Nanobody variants against a Lactobacillaceae head-tail connector protein

Target, the head-tail connector protein (possibly one domain of it): MTVTASQLMASLNIDESESESTTVNTLISQASDLVKSSVDYNLTDDEYAKYPLFDAAVSSLATALYYDRSLSSGMPHAVTIMITHLQARLGGSNGTTVQTE

Starting nanobody, numbered sequentially along the chain: QVQLVESGGGVVQPGRSLRLSCAASGFSSYIIKMGWYRQAPGKQRELVASINFITGRINYADSVKGRFTISRDNSKNTMYLQMNSLKPEDTAVYYCATRAFFTSSGRVYDHWGQGTQVTVSS

Computed backbone of the complex, before any changes:
Amino acid sequence: MTVTASQLMASLNIDESESESTTVNTLISQASDLVKSSVDYNLTDDEYAKYPLFDAAVSSLATALYYDRSLSSGMPHAVTIMITHLQARLGGSNGTTVQTE
Amino acid sequence: QVQLVESGGGVVQPGRSLRLSCAASGFSSYIIKMGWYRQAPGKQRELVASINFITGRINYADSVKGRFTISRDNSKNTMYLQMNSLKPEDTAVYYCATRAFFTSSGRVYDHWGQGTQVTVSS
Repeated sequence: MTVTASQLMASLNIDESESESTTVNTLISQASDLVKSSVDYNLTDDEYAKYPLFDAAVSSLATALYYDRSLSSGMPHAVTIMITHLQARLGGSNGTTVQTE
Repeated sequence: QVQLVESGGGVVQPGRSLRLSCAASGFSSYIIKMGWYRQAPGKQRELVASINFITGRINYADSVKGRFTISRDNSKNTMYLQMNSLKPEDTAVYYCATRAFFTSSGRVYDHWGQGTQVTVSS
């Protein structure tokens, strides 16, 4: 994973501070976990790093969480599309079973 | 805390049908996946059917393909399993399971229901 709080905050015009950086780092971690859980949590970070689409999904979801922490408007449609494409490319094992643990 | 409410189990003759329901309620949660698992006496728990609530992808165990149909109510966090042409081999405790993202903690958790008995016998 290559999404950083500094880069995301710069792209969103958020002034950097220790508290904002801590918050954005947490949201990036949460977004990463959610995307991996939707695609295949057992794949390694190196496997995801091969796909710039993974970083795009994490960035977009972290942005959504920053402005709508409860996801009250639901998952952004663009994120759903990206997860679906990632699953088609990476989720061969997910295509045969669902993970429950 | 997520609650999974299962219903629809029972005792039926071979060839008959049952419909299982599982409703997930888990305040401030976003359901990623739901599935049905079963465990017969002396056997390991096995996947029966699952649905990814984000992508819509559905998976079935080979032993139930063509006989069982999983579906969801898009307006509710509810999953259904229509079980047709039931066989004695389908006798098991059926468990609902879910994977959910909790906005309050920012974490993904797996949860299991208590199970419902399905018995197929003459």

All structures and effects on binding described here are computed predictions, not measurements.

Round 1. Q: What happens on mutating the binder's CDR1 isoleucine 32 to histidine? A: Predicted binding is greatly reduced, and the start remains the working design. Ile32 rests against the target's helical Leu34, Ser37 and Ser38, whereas the variant cannot be placed reliably. A polar ring probably fits this spot less well than an aliphatic side chain.

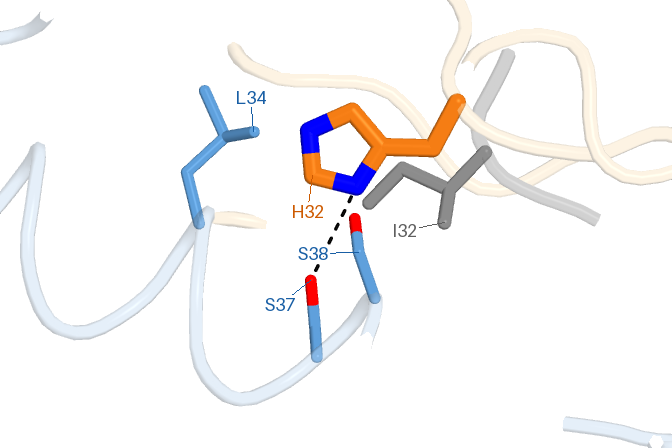
Isoleucine 32 (gray) to histidine (orange), with target Leu34, Ser37 and Ser38 in blue. Dashes in these pictures mark polar contacts in a single prediction; the discussion ignores those that don't recur across predictions.

Round 2. Q: How does tyrosine 30 to asparagine, also in CDR1, fare? A: It ranks worse and is dropped. Tyr30 lies against target Met75, and with asparagine the binding mode is uncertain. The small amide may offer methionine too little nonpolar surface.

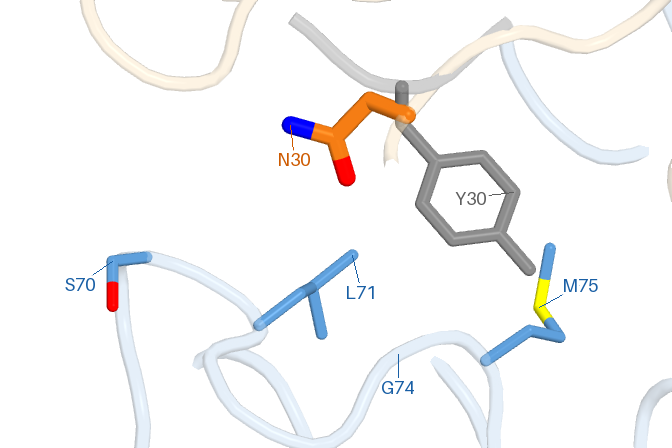
Tyrosine 30 to asparagine, near target Leu71, Gly74 and Met75.

Round 3. Q: What about lysine 33 to isoleucine in CDR1? A: It is predicted to boost binding greatly, giving a new working design. Lys33 only grazes the target, while Ile33 nestles against Thr96 and Thr97 in a target loop. The binder shifts: its Ser50 and Asn52 gain hydrogen bonds to the target backbone at Thr96 and Gly95, respectively, and its Arg57 meets Thr96. Replacing a long, charged side chain with a compact hydrophobic one plausibly lets this loop settle closer.

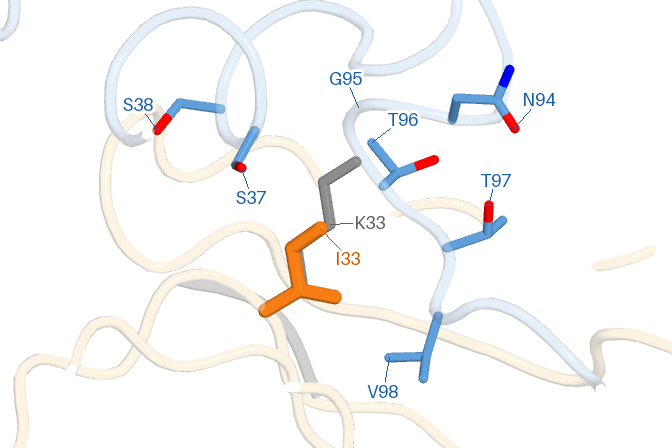
Lysine 33 to isoleucine, with target Ser37, Ser38 and Asn94 through Val98.

Round 4. Q: What follows from isoleucine 33 to arginine together with CDR3 threonine 103 to glycine? A: The pair ranks far worse and is discarded. Ile33 contacts target Thr96 and Thr97, and Thr103 contacts target Ser70, but the variant has no dependable placement. Restoring a positive charge at 33 is a likely cause, although neither mutation is tested alone.

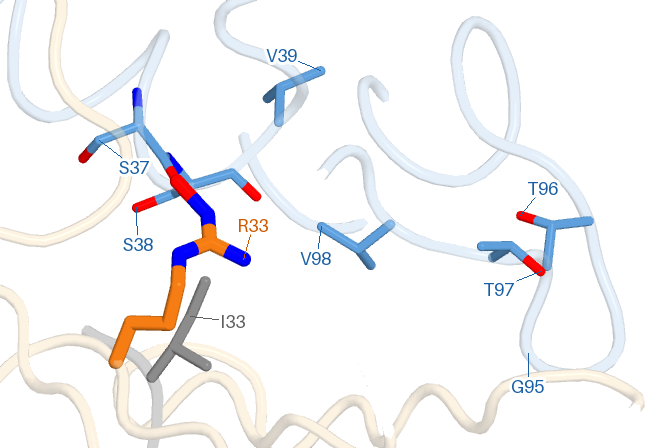
Isoleucine 33 to arginine, near target Ser38, Thr96 and Thr97.

Round 5. Q: How does phenylalanine 101 to tryptophan in CDR3 compare? A: Predicted binding is essentially unchanged, so the working design keeps phenylalanine. On the target, the larger ring retains Leu34, leaves Gln30 and reaches Leu65 and Leu71. These new hydrophobic contacts bring no clear advantage here.

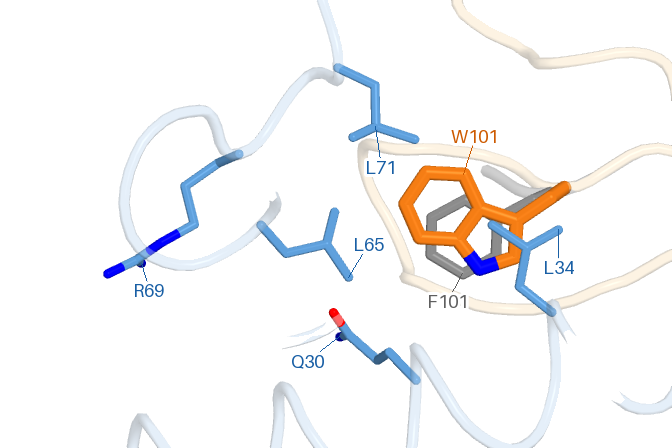
Phenylalanine 101 to tryptophan, with target Gln30, Leu34, Leu65 and Leu71.

Round 6. Q: What does glycine 106 to asparagine do in CDR3? A: It is predicted to impair binding and is not kept. Gly106 only brushes the target's helical Gln30, while asparagine presses against it and forms a hydrogen bond. That bond may not repay the cost of displacing water or losing glycine's backbone freedom.

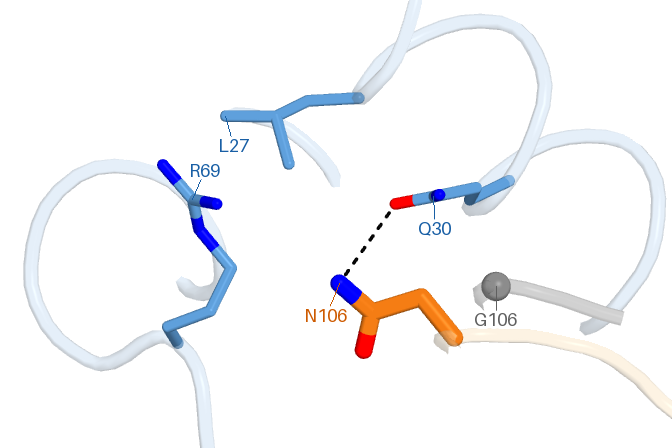
Glycine 106 to asparagine, beside target Leu27, Gln30 and Arg69.

Round 7. Q: And glycine 106 to threonine? A: This also ranks worse, so glycine stays. Threonine hydrogen-bonds to target Gln30 through both backbone and side chain, but binder Asn59 loses its bond to target Thr96. Both replacements suggest that smallness or flexibility matters more here than added hydrogen bonds.

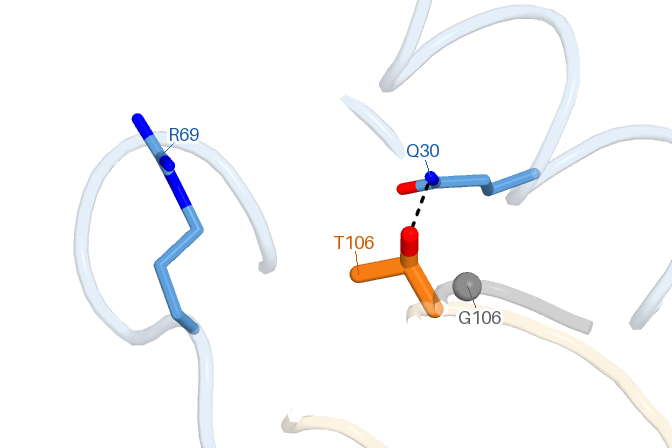
Glycine 106 to threonine, beside target Gln30 and Arg69.

Round 8. Q: What comes of combining tyrosine 30 to phenylalanine with phenylalanine 101 to tryptophan? A: Predicted binding is improved, and both mutations join the working design. Phe30 keeps target Leu71 and Met75 and adds Leu34, while Trp101 keeps Leu34 and exchanges Gln30 for Leu65, Ser70 and Leu71. Binder Ser50, Ile54 and Arg99 also gain contacts. Since tryptophan alone appears neutral, removing the hydroxyl probably helps, either by itself or by letting both rings share the hydrophobic patch.

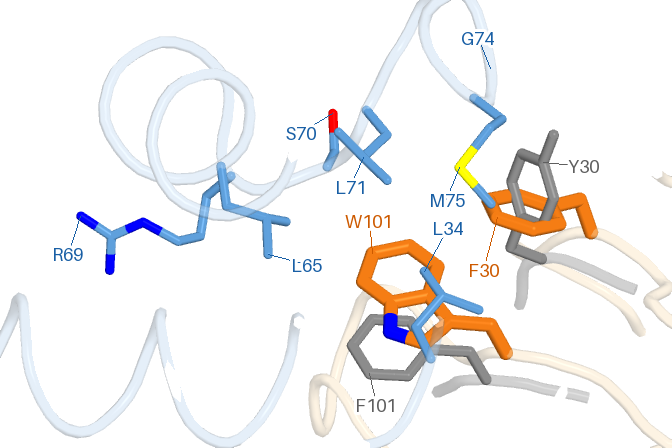
Tyrosine 30 to phenylalanine and phenylalanine 101 to tryptophan, with target Leu34, Leu65, Leu71 and Met75.

Round 9. Q: How does arginine 99 to tyrosine in CDR3 fare? A: It is predicted to be strongly deleterious, and arginine stays. Arg99 touches target Ser37 and Tyr41, whereas tyrosine retains only Tyr41. Binder Ile33 and Leu47 also lose target Thr97, and binder Tyr37 loses target Thr100, suggesting that the rigid ring unsettles that target loop.

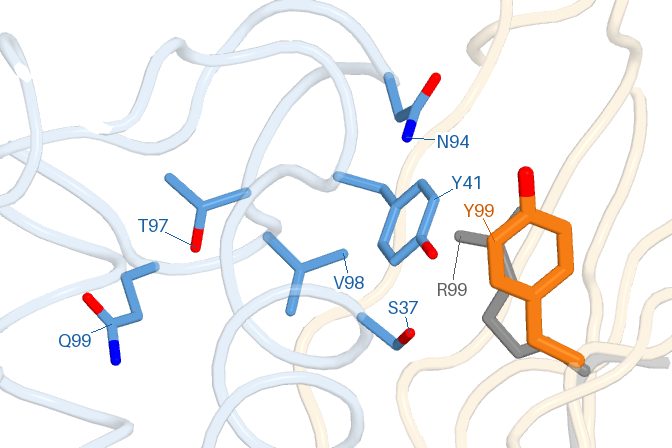
Arginine 99 to tyrosine, with target Ser37, Tyr41 and Thr97.

Round 10. Q: What about phenylalanine 30 to methionine? A: The mutation is predicted to be neutral and is not adopted. Methionine holds target Leu34 and Met75 but gives up Leu71 and Gly74, and binder Arg99 loses target Ser37. A flexible hydrophobic chain seems able to stand in for the ring.

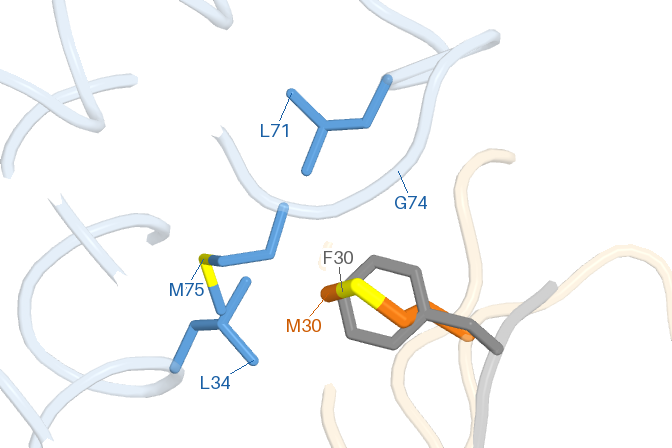
Phenylalanine 30 to methionine, among target Leu34, Leu71, Gly74 and Met75.

Round 11. Q: What happens with phenylalanine 30 to threonine plus CDR2 arginine 57 to lysine? A: Together they are predicted to diminish binding sharply, and neither is kept. Phe30 covers the hydrophobic patch and Arg57 lies along target Gln87 and Thr96, but no trustworthy complex emerges for the variant. Threonine may be too short and polar, though its effect cannot be separated from lysine's.

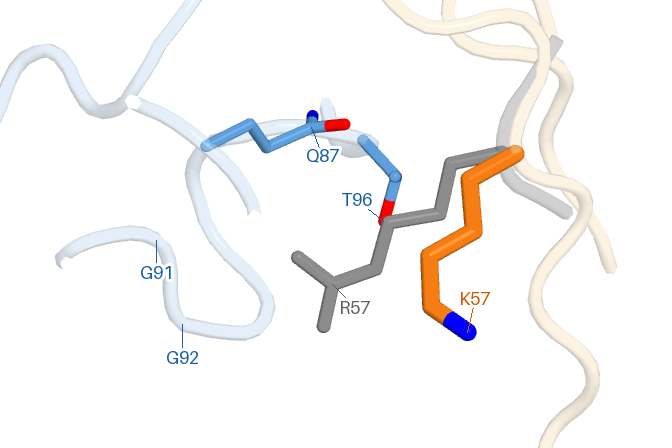
Arginine 57 to lysine, overlaid on the earlier design's pose, with target Gln87, Gly91 and Thr96.

Round 12. Q: What does serine 29 to glycine do in CDR1? A: The variant ranks better and becomes the working design. Neither residue touches the target consistently, but binder Phe30 gains target Gly74, and framework Trp112 gains a hydrogen bond to the backbone of target Gln99. The effect seems indirect, perhaps arising from a more adaptable CDR1.

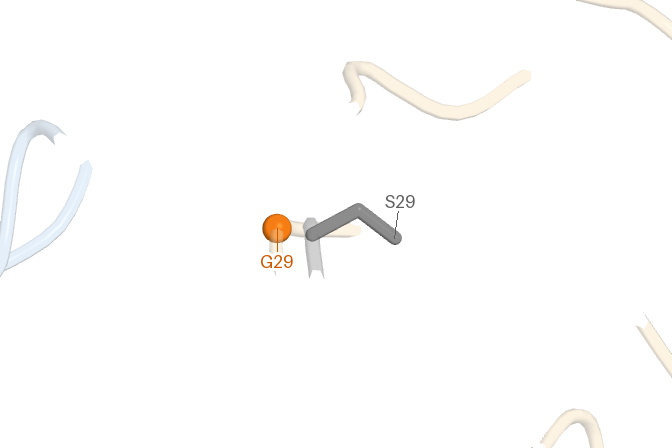
Serine 29 to glycine, with no target residue near enough to draw.

Round 13. Q: How do arginine 57 to serine and threonine 103 to serine fare together? A: They rank about level with the working design, which stays as it is. Arg57 lies against target Gln87 and Thr96 and bonds to the Gly91 backbone; Ser57 instead hydrogen-bonds to Gln87. Ser103 preserves the contact with target Ser70, while binder Asn59 loses its bond to Thr96. The new bond may offset the losses.

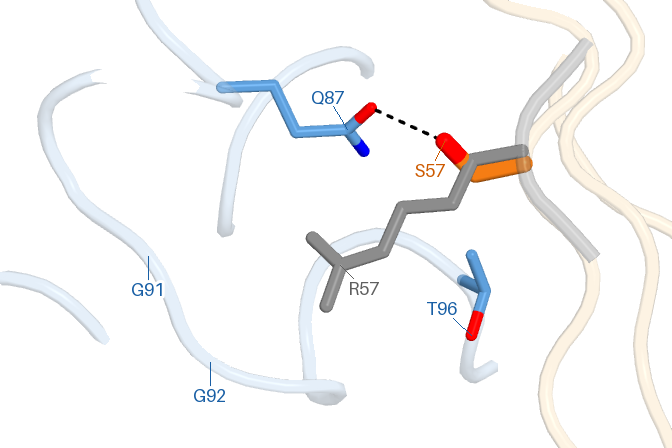
Arginine 57 to serine, near target Gln87, Gly91 and Thr96.

Round 14. Q: What about threonine 55 to asparagine in CDR2? A: Predicted binding is reduced, so threonine remains. Thr55 fits against the target's helical Ile83, Thr84 and Gln87 and hydrogen-bonds to Gln87. Asparagine bonds to both Thr84 and Gln87 but forfeits that close fit, and binder Ile54 and Asn59 lose packing against target Ile83 and Thr96, respectively. Threonine's methyl group probably contributes more than the extra bond.

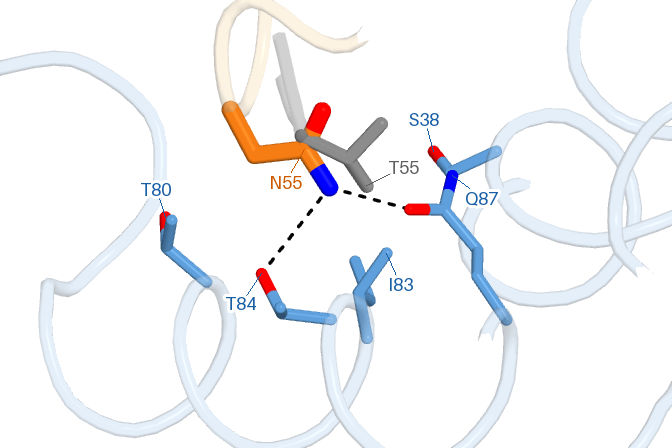
Threonine 55 to asparagine, with target Ile83, Thr84 and Gln87.

Round 15. Q: What follows from returning phenylalanine 30 to tyrosine? A: It is predicted to impair binding, and phenylalanine stays. Tyrosine hydrogen-bonds to the target backbone at Leu71, Gly74 and Met75 but loses nonpolar contact with Leu34 and Met75. Binder Asn59, Trp101 and Val108 also lose contacts. This isolates the hydroxyl and supports the inference that its removal helps in round 8.

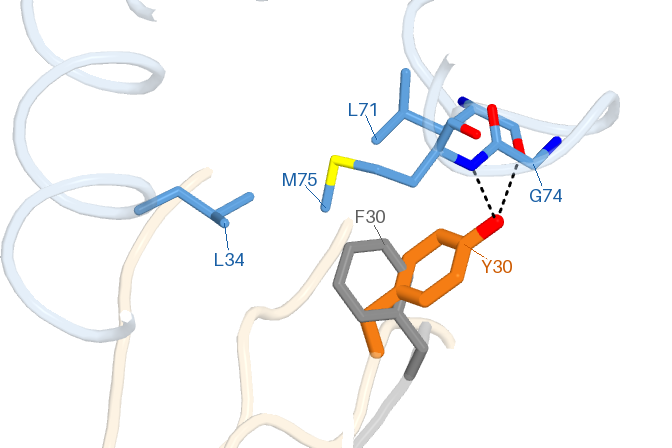
Phenylalanine 30 to tyrosine, among target Leu34, Leu71, Gly74 and Met75.

Round 16. Q: How does threonine 98 to tyrosine in CDR3 compare? A: Predicted binding is about the same, and the mutation is not carried forward. Either side chain only skims target Val98, which may explain why the added bulk matters little.

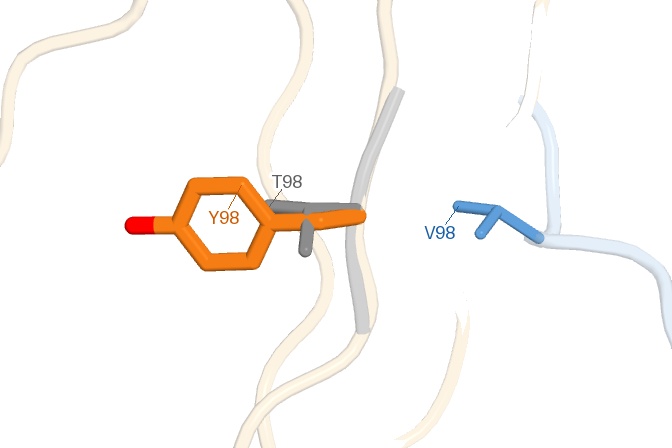
Threonine 98 to tyrosine, beside target Val98.

The best design, from round 12, ranks far better than the start and has a confidently predicted interface. It carries serine 29 to glycine, tyrosine 30 to phenylalanine, lysine 33 to isoleucine and phenylalanine 101 to tryptophan.

Final sequence: QVQLVESGGGVVQPGRSLRLSCAASGFSGFIIIMGWYRQAPGKQRELVASINFITGRINYADSVKGRFTISRDNSKNTMYLQMNSLKPEDTAVYYCATRAWFTSSGRVYDHWGQGTQVTVSS

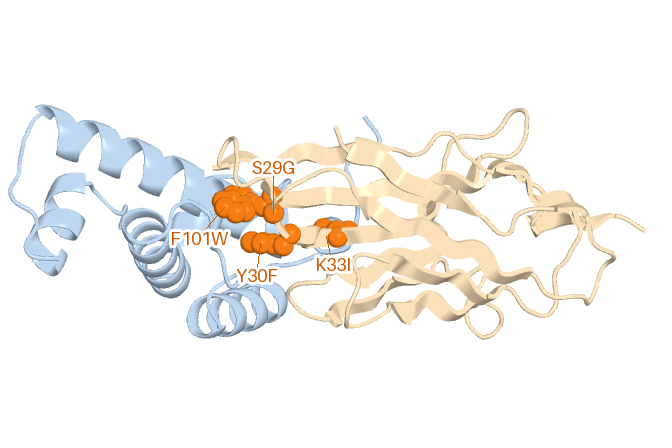
The final complex, with the target pale blue, the binder pale orange and side chains that differ from the start as orange spheres.

What does this target want from a binder? The predictions favor hydrophobic side chains around the target's Leu34, Leu71 and Met75: phenylalanine or methionine at binder position 30, isoleucine at 32 and an aromatic ring at 101. Along the target loop from Thr96 to Thr100, they favor binder Ile33, supported by hydrogen bonds from Tyr37, Ser50, Asn59, Asp110 and Trp112. Binder Ile54 and Thr55 cover the target helix around Ile83, while Arg99 spans target Ser37 and Tyr41. Glycine is preferred at binder positions 29 and 106, whereas 57, 98 and 103 tolerate some change.

The predictions disfavor a positive charge at binder position 33, histidine at 32, polar groups at 30 and tyrosine at 99. They also argue against giving up nonpolar packing or glycine for extra hydrogen bonds, an exchange that ranks worse at positions 30, 55 and 106.